User: The target is 8-oxo-dGTP diphosphatase: MVKVIRVVGAVIEHQGRILACRRHPDKAEGGKWEFPGGKVEPGETPQQALSREISEELDIHDAKVRDLVTRATTQSGDKRIDLACYQVDVTTLPSSSTDHDSMKWCTREQLSTLNWARADLPTVEKLTTRAATHESYSDRSKDAQR
The starting antibody Fv, numbered sequentially along each chain (H: heavy, L: light, target residues unprefixed), is: VH: QVQLQQSDAELVKPGASVKISCKASGYTFKYVFMHWAKQKPEQGLEWIGYIVLLNGNTKYNEKFKGKATLTADKSSSTAYMQLNSLTSEDSAVYFCKRVPPDHWGQGTTLTVSS VL: DIQMTQSPASLSVSVGETVTITCRASENIEGELAWYQQKQGKSPQLLVYAHSKLADGVPSRFSGSGSGTQYSLKINSLQSEDFGSYYCQHLYDPPETFGGGTRLEIK

The predicted pose of the binder on its target:
């Protein structure tokens, strides 16, 4: 039986820039970039887990978890990582993180220049793919699905 | 190790209010959801809602809005549920449940009898 | 609100048998389902979360499965300590409703 680790991540956007966080070198996959978040604990919904992780890591206690951006499973050694990334609205911008040694506010173009953890790549690809034809639309009925 | 201790059983008259407590100890997370559930023998379990101990944010099942009020005292790690305008339909065992980790209190039996 | 339909309501079985309990959600809950065991006079205890993950300390004879709207709890080689009531709960969208329960009794 393959072990699946359930993880959530936050896409925090401010003035067209998205927050990326670099893992502390002493942590697993240290030095790689990720969306801030963490594991879903037993009994939590994904959104509850994300609210808790943002509070614990970024000291933001009033974050609003919005729509799912991407959910994807990737292989990591003997484990599979099921990462769900959500849009998150904050009223206070984070200034530090307990689990990260660097934070960067990236344009969508700049996201692709960072050395991302493998599990975060599907979300990075979603955020950077052909945004000019689908970006800014709230209408999901456009024929772009085809 | 997480432990949840609920207040003792209550016997009350219709129309009264009651406040049930749930004290948490041994937990490692400060951003904690304290859920509440109602259990009648013939009707199973009903989810009432939750409160976040850190900031007091709540979410209620619509069925229990106006009946139940959830509060918390962060300094004592205690959550409270007040039930108002009691009727015989409120007689049940009430559980608190902490997440994370998923742990249940022992239950508080409420009997509403004239 | 998402309705959880649990079946059967009760079972009478012998030690060593295999039991399957099912829950149907009225809507897709995307695997966000938990199973609880409750012994008479006690509080519920988590057995399974995320439809198929065992909680810490739960014996491997318990397993969860399912997807979408259909989920099952299976107990292989039933032990005397497994008798009691079982509940599913979705953790998808509030209200986080429970199934009606299954009472598992000694035959």
């Amino acid at each position: 039986m393959v072990k699946v680790i359930r993880v959530v991540g936050a896409v925090i956007e401010h003035q067209g820039r998205i927050l990326a966080c670099r893992r502390h070198p002493d942590k697993a996959e240290g030095g790689k970039w990720e969306f801030p978040g963490g594991k879903v604990e037993p009994g939590e919904t994904p959104q509850q887990a994300l609210s808790r992780e943002i509070s614990e890591e970024l000291d933001i206690h009033d974050a609003k978890v919005r729509d799912l951006v991407t959910r994807a499973t990737t292989q990591s050694g003997d484990k599979r990582i099921d990462l769900a990334c959500y849009q998150v609205d904050v009223t206070t911008l984070p200034s530090s993180s307990t689990d990260h040694d660097s934070m960067k506010w990236c344009t969508r173009e700049q996201l692709s220049t960072l050395n991302w953890a493998r599990a975060d790549l599907p979300t990075v690809e979603k955020l950077t793919t052909r945004a000019a034809t689908h970006e800014s639309y709230s209408d999901r009925s456009k024929d772009a699905q085809r | 190790q997480v432990q949840l201790q609920q207040s003792d059983a209550e016997l009350v008259k219709p129309g009264a209010s009651v406040k049930i407590s749930c004290k948490a100890s041994g937990y490692t997370f400060k951003y904690v959801f304290m859920h509440w559930a109602k259990q009648k023998p013939e009707q199973g379990l009903e989810w009432i809602g939750y409160i976040v101990l850190l900031n007091g944010n709540t979410k209620y099942n619509e069925k229990f809005k106006g009946k139940a009020t959830l509060t918390a005292d962060k300094s004592s790690s205690t959550a409270y549920m007040q039930l108002n305008s009691l009727t015989s339909e409120d007689s049940a065992v009430y559980f608190c449940k902490r997440v994370p980790p998923d742990h249940w209190g022992q239950g508080t039996t409420l009997t509403v009898s004239s | 609100d998402i309705q959880m339909t649990q079946s059967p309501a009760s079972l009478s079985v012998s030690v060593g048998e295999t039991v399957t309990i099912t829950c149907r959600a009225s809507e897709n809950i995307e695997g966000e389902l938990a199973w609880y065991q409750q012994k008479q006079g006690k509080s519920p205890q988590l057995l399974v979360y995320a439809h198929s993950k065992l909680a810490d300390g739960v014996p491997s004879r318990f397993s969860g499965s399912g997807s979408g709207t259909q989920y099952s709890l299976k107990i292989n080689s039933l032990q005397s300590e497994d008798f009691g009531s079982y509940y599913c709960q979705h953790l998808y969208d509030p209200p986080e409703t429970f199934g009606g329960g299954t009472r598992l009794e000694i035959k």

Model: Every structure here is predicted, and each binding outcome is computed from those structures rather than measured.

User: If you tried L:Tyr49 to Arg, what outcome for binding would you anticipate?

Model: A large predicted decline. This framework tyrosine rests against the target's Pro42, and with arginine no reliable bound arrangement emerges. Aromatic rings stack well on proline, which a flexible, charged side chain probably cannot match.

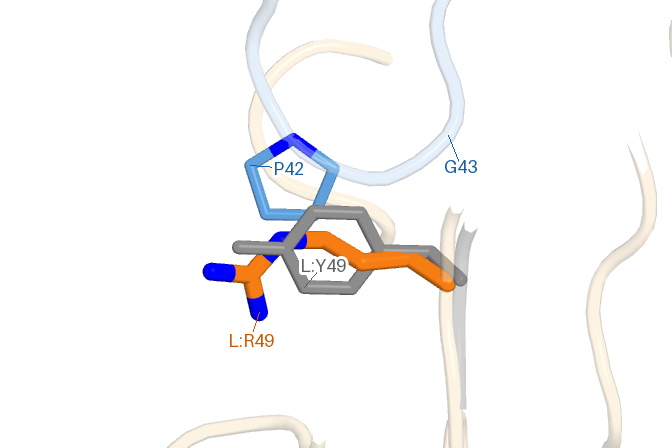
L:Tyr49 to Arg, overlaid on the parent pose near Pro42 and Gly43, with the old side chain gray, the new one orange and target residues blue. Each close-up shows one of several predicted models, with close polar atoms joined by dashes; some don't hold up in repeat predictions, and the text doesn't count them.

User: Does L:Glu96 to Ile improve binding to the target?

Model: No, it makes predicted binding far worse. This CDR-L3 glutamate hydrogen-bonds to Gln48 on a target helix. Isoleucine's side chain cannot, which may be why the variant has no dependable placement.

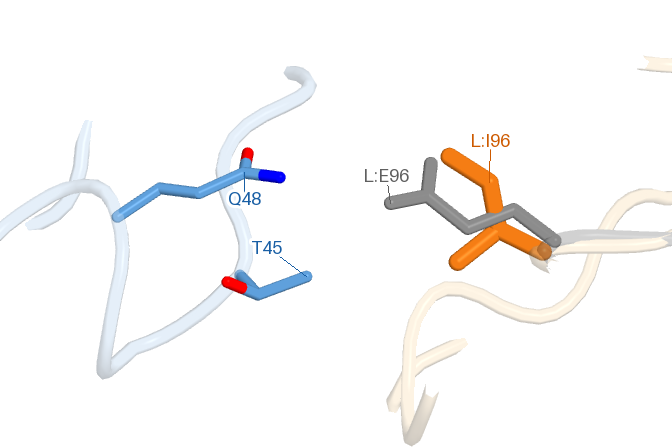
L:Glu96 to Ile, overlaid on the parent pose near Thr45 and Gln48.

User: Assess whether H:Val99 to Thr with H:Pro101 to Gly damages binding.

Model: It doesn't; predicted binding improves. In CDR-H3, H:Thr99 keeps valine's contact with Gly43 but drops Glu44. H:Gly101 forms a backbone-to-backbone hydrogen bond with Pro42, where proline has no lasting contact, and L:Glu30 gains a backbone hydrogen bond to Arg71. Glycine's flexibility and free backbone NH plausibly help, though neither edit is tested alone. Both enter the parent sequence, the best design so far.

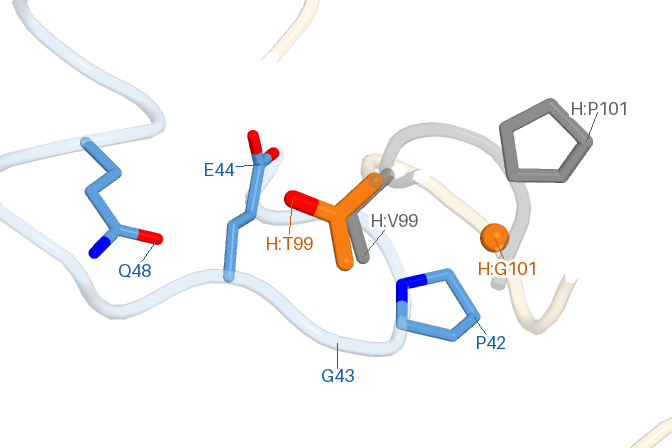
H:Val99 to Thr and H:Pro101 to Gly, with Pro42, Gly43, Glu44 and Gln48.

User: How is the thermodynamic favourability of binding affected by H:Gly101 to Leu?

Model: It is predicted to go down sharply. Glycine bonds to the Pro42 backbone, whereas the leucine variant cannot be placed with confidence. So close an approach probably leaves little room for a bulky side chain.

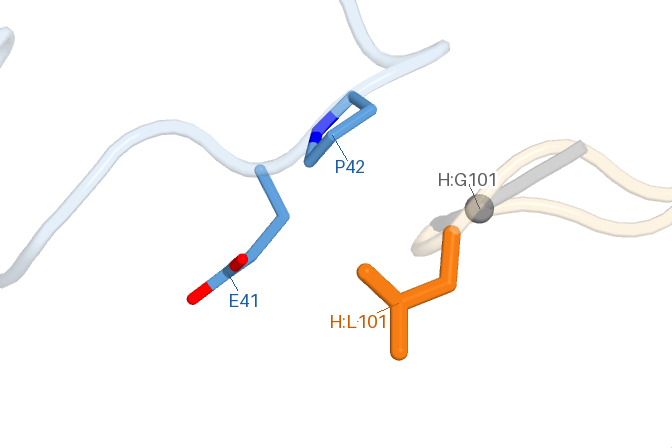
H:Gly101 to Leu, with Glu41 and Pro42.

User: What would you anticipate from H:Leu54 to Phe?

Model: A steep decline in modelled binding. The CDR-H2 leucine lies against His61, and with phenylalanine the complex becomes uncertain. Both are hydrophobic, so the ring's size or shape is the likelier problem.

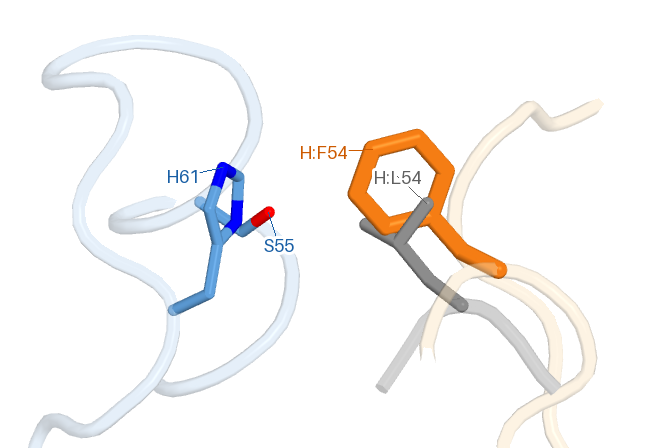
H:Leu54 to Phe, with Ser55 and His61.

User: Does L:Ala55 to Met improve binding?

Model: Yes, according to the prediction. Alanine at this CDR-L2 position makes no consistent contact, but methionine reaches Pro42. Its longer, pliable side chain probably adds nonpolar packing around the proline ring. The edit joins the parent sequence.

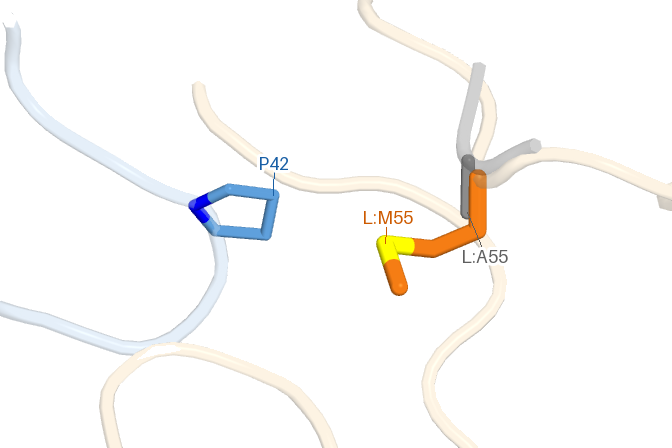
L:Ala55 to Met, with Pro42.

User: Assess whether H:Gly101 to Ala damages binding.

Model: It does; predicted binding suffers. The backbone bond to Pro42 survives and L:Leu46 gains contact with that proline, while H:Tyr31 loses His61. These contacts don't clearly explain the drop, but leucine's heavier penalty suggests that the position does best without a side chain.

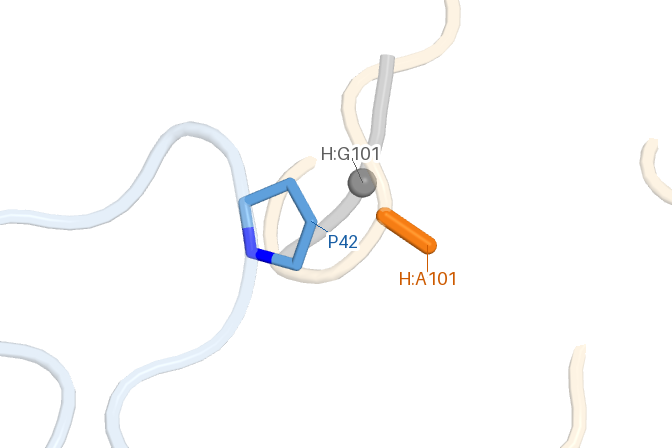
H:Gly101 to Ala, with Pro42.

User: How is the favourability of binding affected by H:Phe33 to Gln with H:Tyr50 to Leu?

Model: It goes down greatly in the prediction. H:Phe33 in CDR-H1 presses against Gln48, and H:Tyr50 in CDR-H2 grazes it. Without the two rings, no trustworthy pose appears. They may form a wall for the glutamine, but this trial cannot divide the blame.

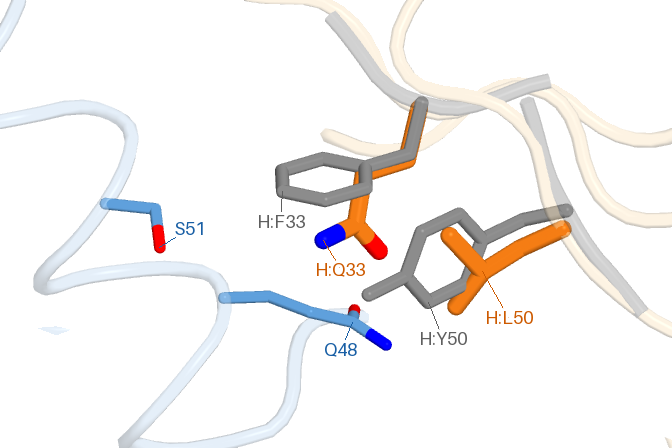
H:Phe33 to Gln and H:Tyr50 to Leu, overlaid on the parent pose near Gln48 and Ser51.

User: If you tried H:Phe33 to Leu with L:Ala50 to Glu, what would you anticipate?

Model: A large decline in computed binding. H:Leu33 still meets Gln48, and L:Glu50 in CDR-L2 touches Arg6 as alanine does, without forming a salt bridge. Elsewhere, H:Phe29 gains contact with Arg52 and H:Pro100 with Glu44, but H:Tyr31 loses His61, L:Lys53 loses Arg6, and L:Glu32 loses its salt bridge to Arg71. Leucine may cover Gln48 less well, or the added acid may disturb L:Glu32; either edit could be responsible.

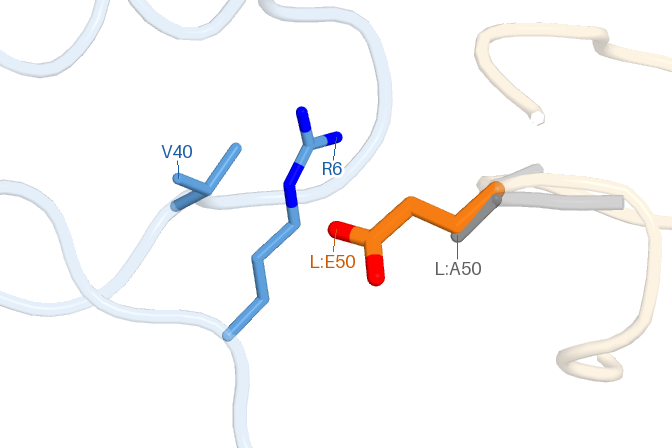
L:Ala50 to Glu, with Arg6 and Val40.

User: Does L:Pro94 to Asp improve binding?

Model: Yes, it is predicted to. The CDR-L3 proline has no stable contact, while aspartate brushes Thr45 and Gln48. H:Pro100 also gains packing on Glu44 and L:Glu30 on Arg71, although L:Lys53 loses Arg6. With so little direct contact, the benefit may come from how the loop or the whole antibody settles. The parent sequence takes this edit.

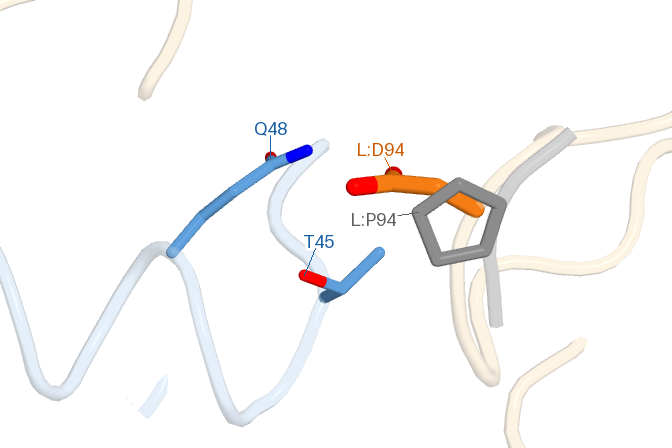
L:Pro94 to Asp, with Thr45 and Gln48.

User: Assess whether L:Lys53 to Asn damages binding.

Model: It doesn't; modelled binding is stable. The CDR-L2 lysine hydrogen-bonds to the Val4 backbone, and asparagine holds no contact. L:Glu30 loses its salt bridge to Arg71, while L:Glu32 gains packing there. The Val4 bond therefore looks dispensable, but with no clear gain, the parent sequence keeps lysine.

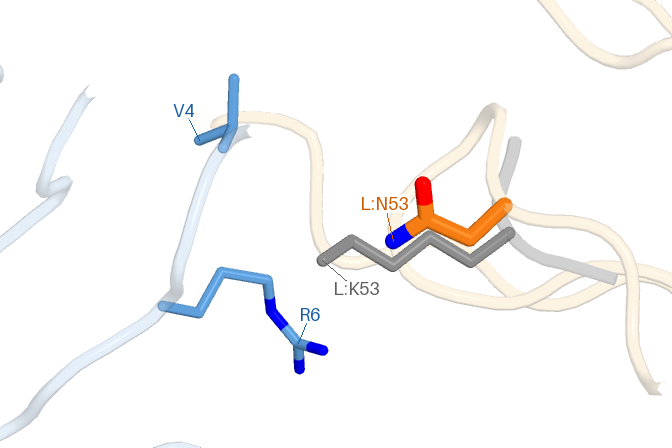
L:Lys53 to Asn, with Val4 and Arg6.

User: How does H:Phe29 to Tyr affect the thermodynamic favourability of binding?

Model: It is expected to go down. This CDR-H1 position has no persistent target contact in either the parent sequence or the variant. The L:Glu30 salt bridge to Arg71 disappears, but the previous trial loses it without penalty, so the contacts leave this result unexplained.

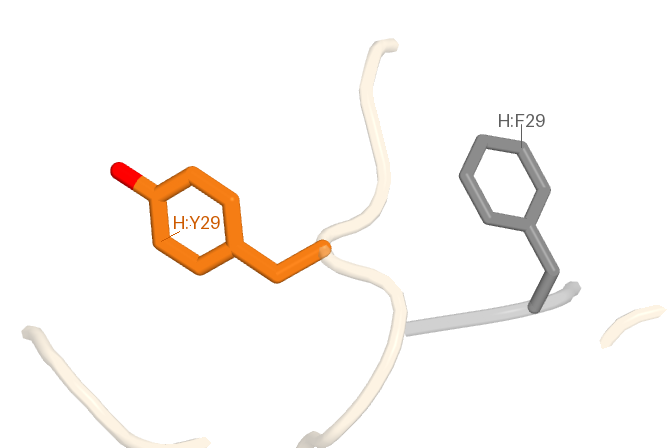
H:Phe29 to Tyr, with the parent overlaid on the new pose and no target residue near enough to draw.

User: What outcome would you anticipate from L:Asp93 to Asn?

Model: Essentially no change in predicted binding. Both residues only skim Thr45 and Gln47 from CDR-L3, so the charge seems to matter little. H:Tyr31 loses His61 at no evident cost. The edit is not kept.

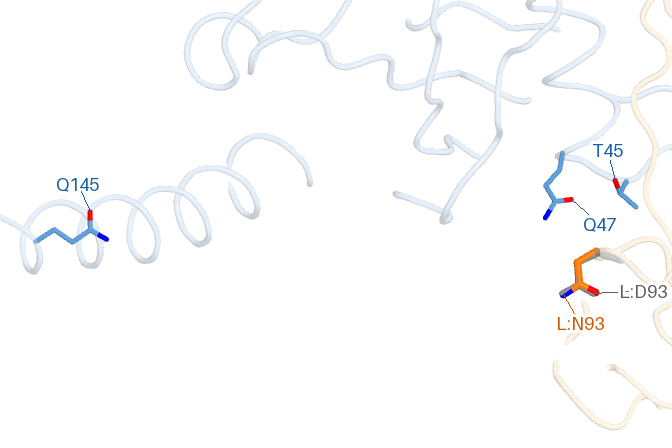
L:Asp93 to Asn, with Thr45, Gln47 and Gln145.

User: Does L:Tyr92 to Trp improve binding?

Model: No, it's predicted to be roughly neutral. The CDR-L3 tyrosine lightly touches Thr45, Pro46 and Gln47. Tryptophan lies against Pro46, Leu68 and Arg71 and adds a backbone hydrogen bond to Gln47, while the L:Glu30 salt bridge to Arg71 goes. Gains and losses may cancel, and tyrosine stays.

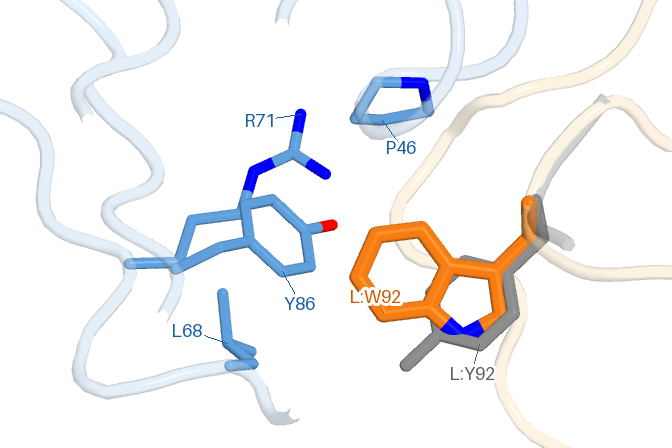
L:Tyr92 to Trp, with Pro46, Leu68, Arg71 and Tyr86.

User: Assess whether combining L:Lys53 to Asn and L:Asp93 to Asn damages binding.

Model: It doesn't; computed binding holds steady, as with each edit alone. The Val4 bond and the L:Glu30 salt bridge go, L:Asn93 still skims Thr45 and Gln47, and L:Tyr92 gains a backbone hydrogen bond to Gln47. Neither replaced charge appears essential, and the parent sequence is unchanged.

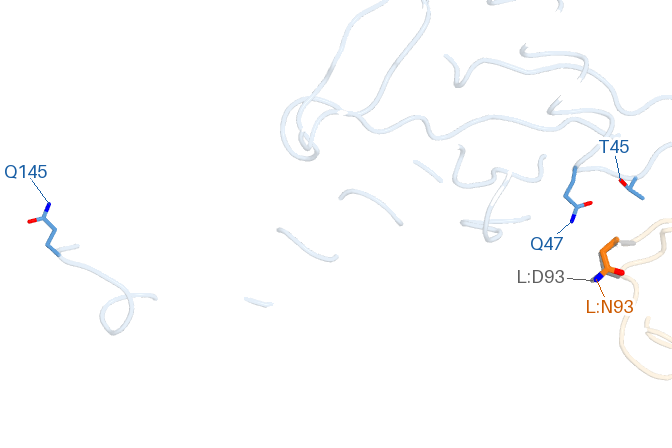
L:Asp93 to Asn in the paired variant, with Thr45, Gln47 and Gln145.

User: How is the favourability of binding affected by H:Tyr50 to Thr?

Model: It falls a long way in the prediction. In the current parent sequence the tyrosine sits against Gln48, and the shorter threonine loses that contact. New contacts from L:Lys53 to Arg6 and L:Tyr92 to Gln47 do not compensate, suggesting that the ring's reach to Gln48 matters.

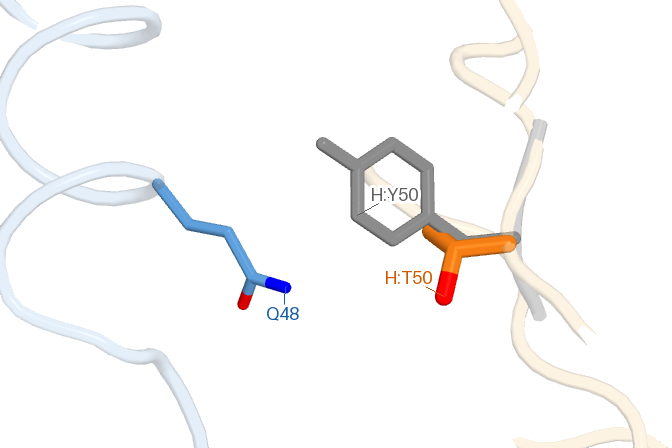
H:Tyr50 to Thr, with Gln48.

User: Which design comes out best overall?

Model: The one carrying H:Val99 to Thr, H:Pro101 to Gly, L:Ala55 to Met and L:Pro94 to Asp. It is predicted to bind far better than the start, with a confidently modelled interface.
Its sequence is: VH: QVQLQQSDAELVKPGASVKISCKASGYTFKYVFMHWAKQKPEQGLEWIGYIVLLNGNTKYNEKFKGKATLTADKSSSTAYMQLNSLTSEDSAVYFCKRTPGDHWGQGTTLTVSS VL: DIQMTQSPASLSVSVGETVTITCRASENIEGELAWYQQKQGKSPQLLVYAHSKLMDGVPSRFSGSGSGTQYSLKINSLQSEDFGSYYCQHLYDDPETFGGGTRLEIK

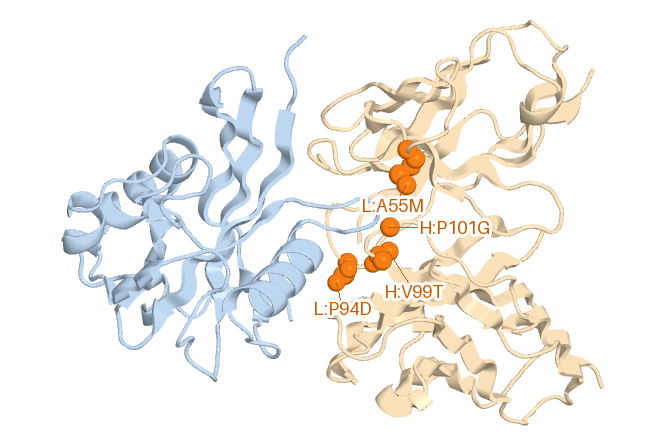
The whole final complex, with the target pale blue, the binder pale orange and side chains that differ from the start as orange spheres.

User: What does this target want from a binder?

Model: The predictions favour a close fit around Pro42 and Gln48. At Pro42, that means an aromatic ring at L:Tyr49, a long nonpolar side chain at L:Met55, and H:Gly101 for a close backbone approach. At Gln48, they favour the hydrogen-bonding L:Glu96, the ring of H:Tyr50 and probably that of H:Phe33, which is only edited in pairs. Nearby, L:Asp94 is preferred to proline.

H:Leu54 suits His61 better than phenylalanine does. H:Tyr31 and H:Pro100 pack around Arg52, and the acidic L:Glu32 pairs with Arg6 and Arg71, though no trial edits those three binder residues.

L:Lys53 and L:Asp93 tolerate asparagine, and L:Tyr92 tolerates tryptophan. The predictions argue against adding a side chain at H:Gly101, adding a hydroxyl to H:Phe29, making L:Glu96 hydrophobic, or removing the rings that flank Pro42 and Gln48.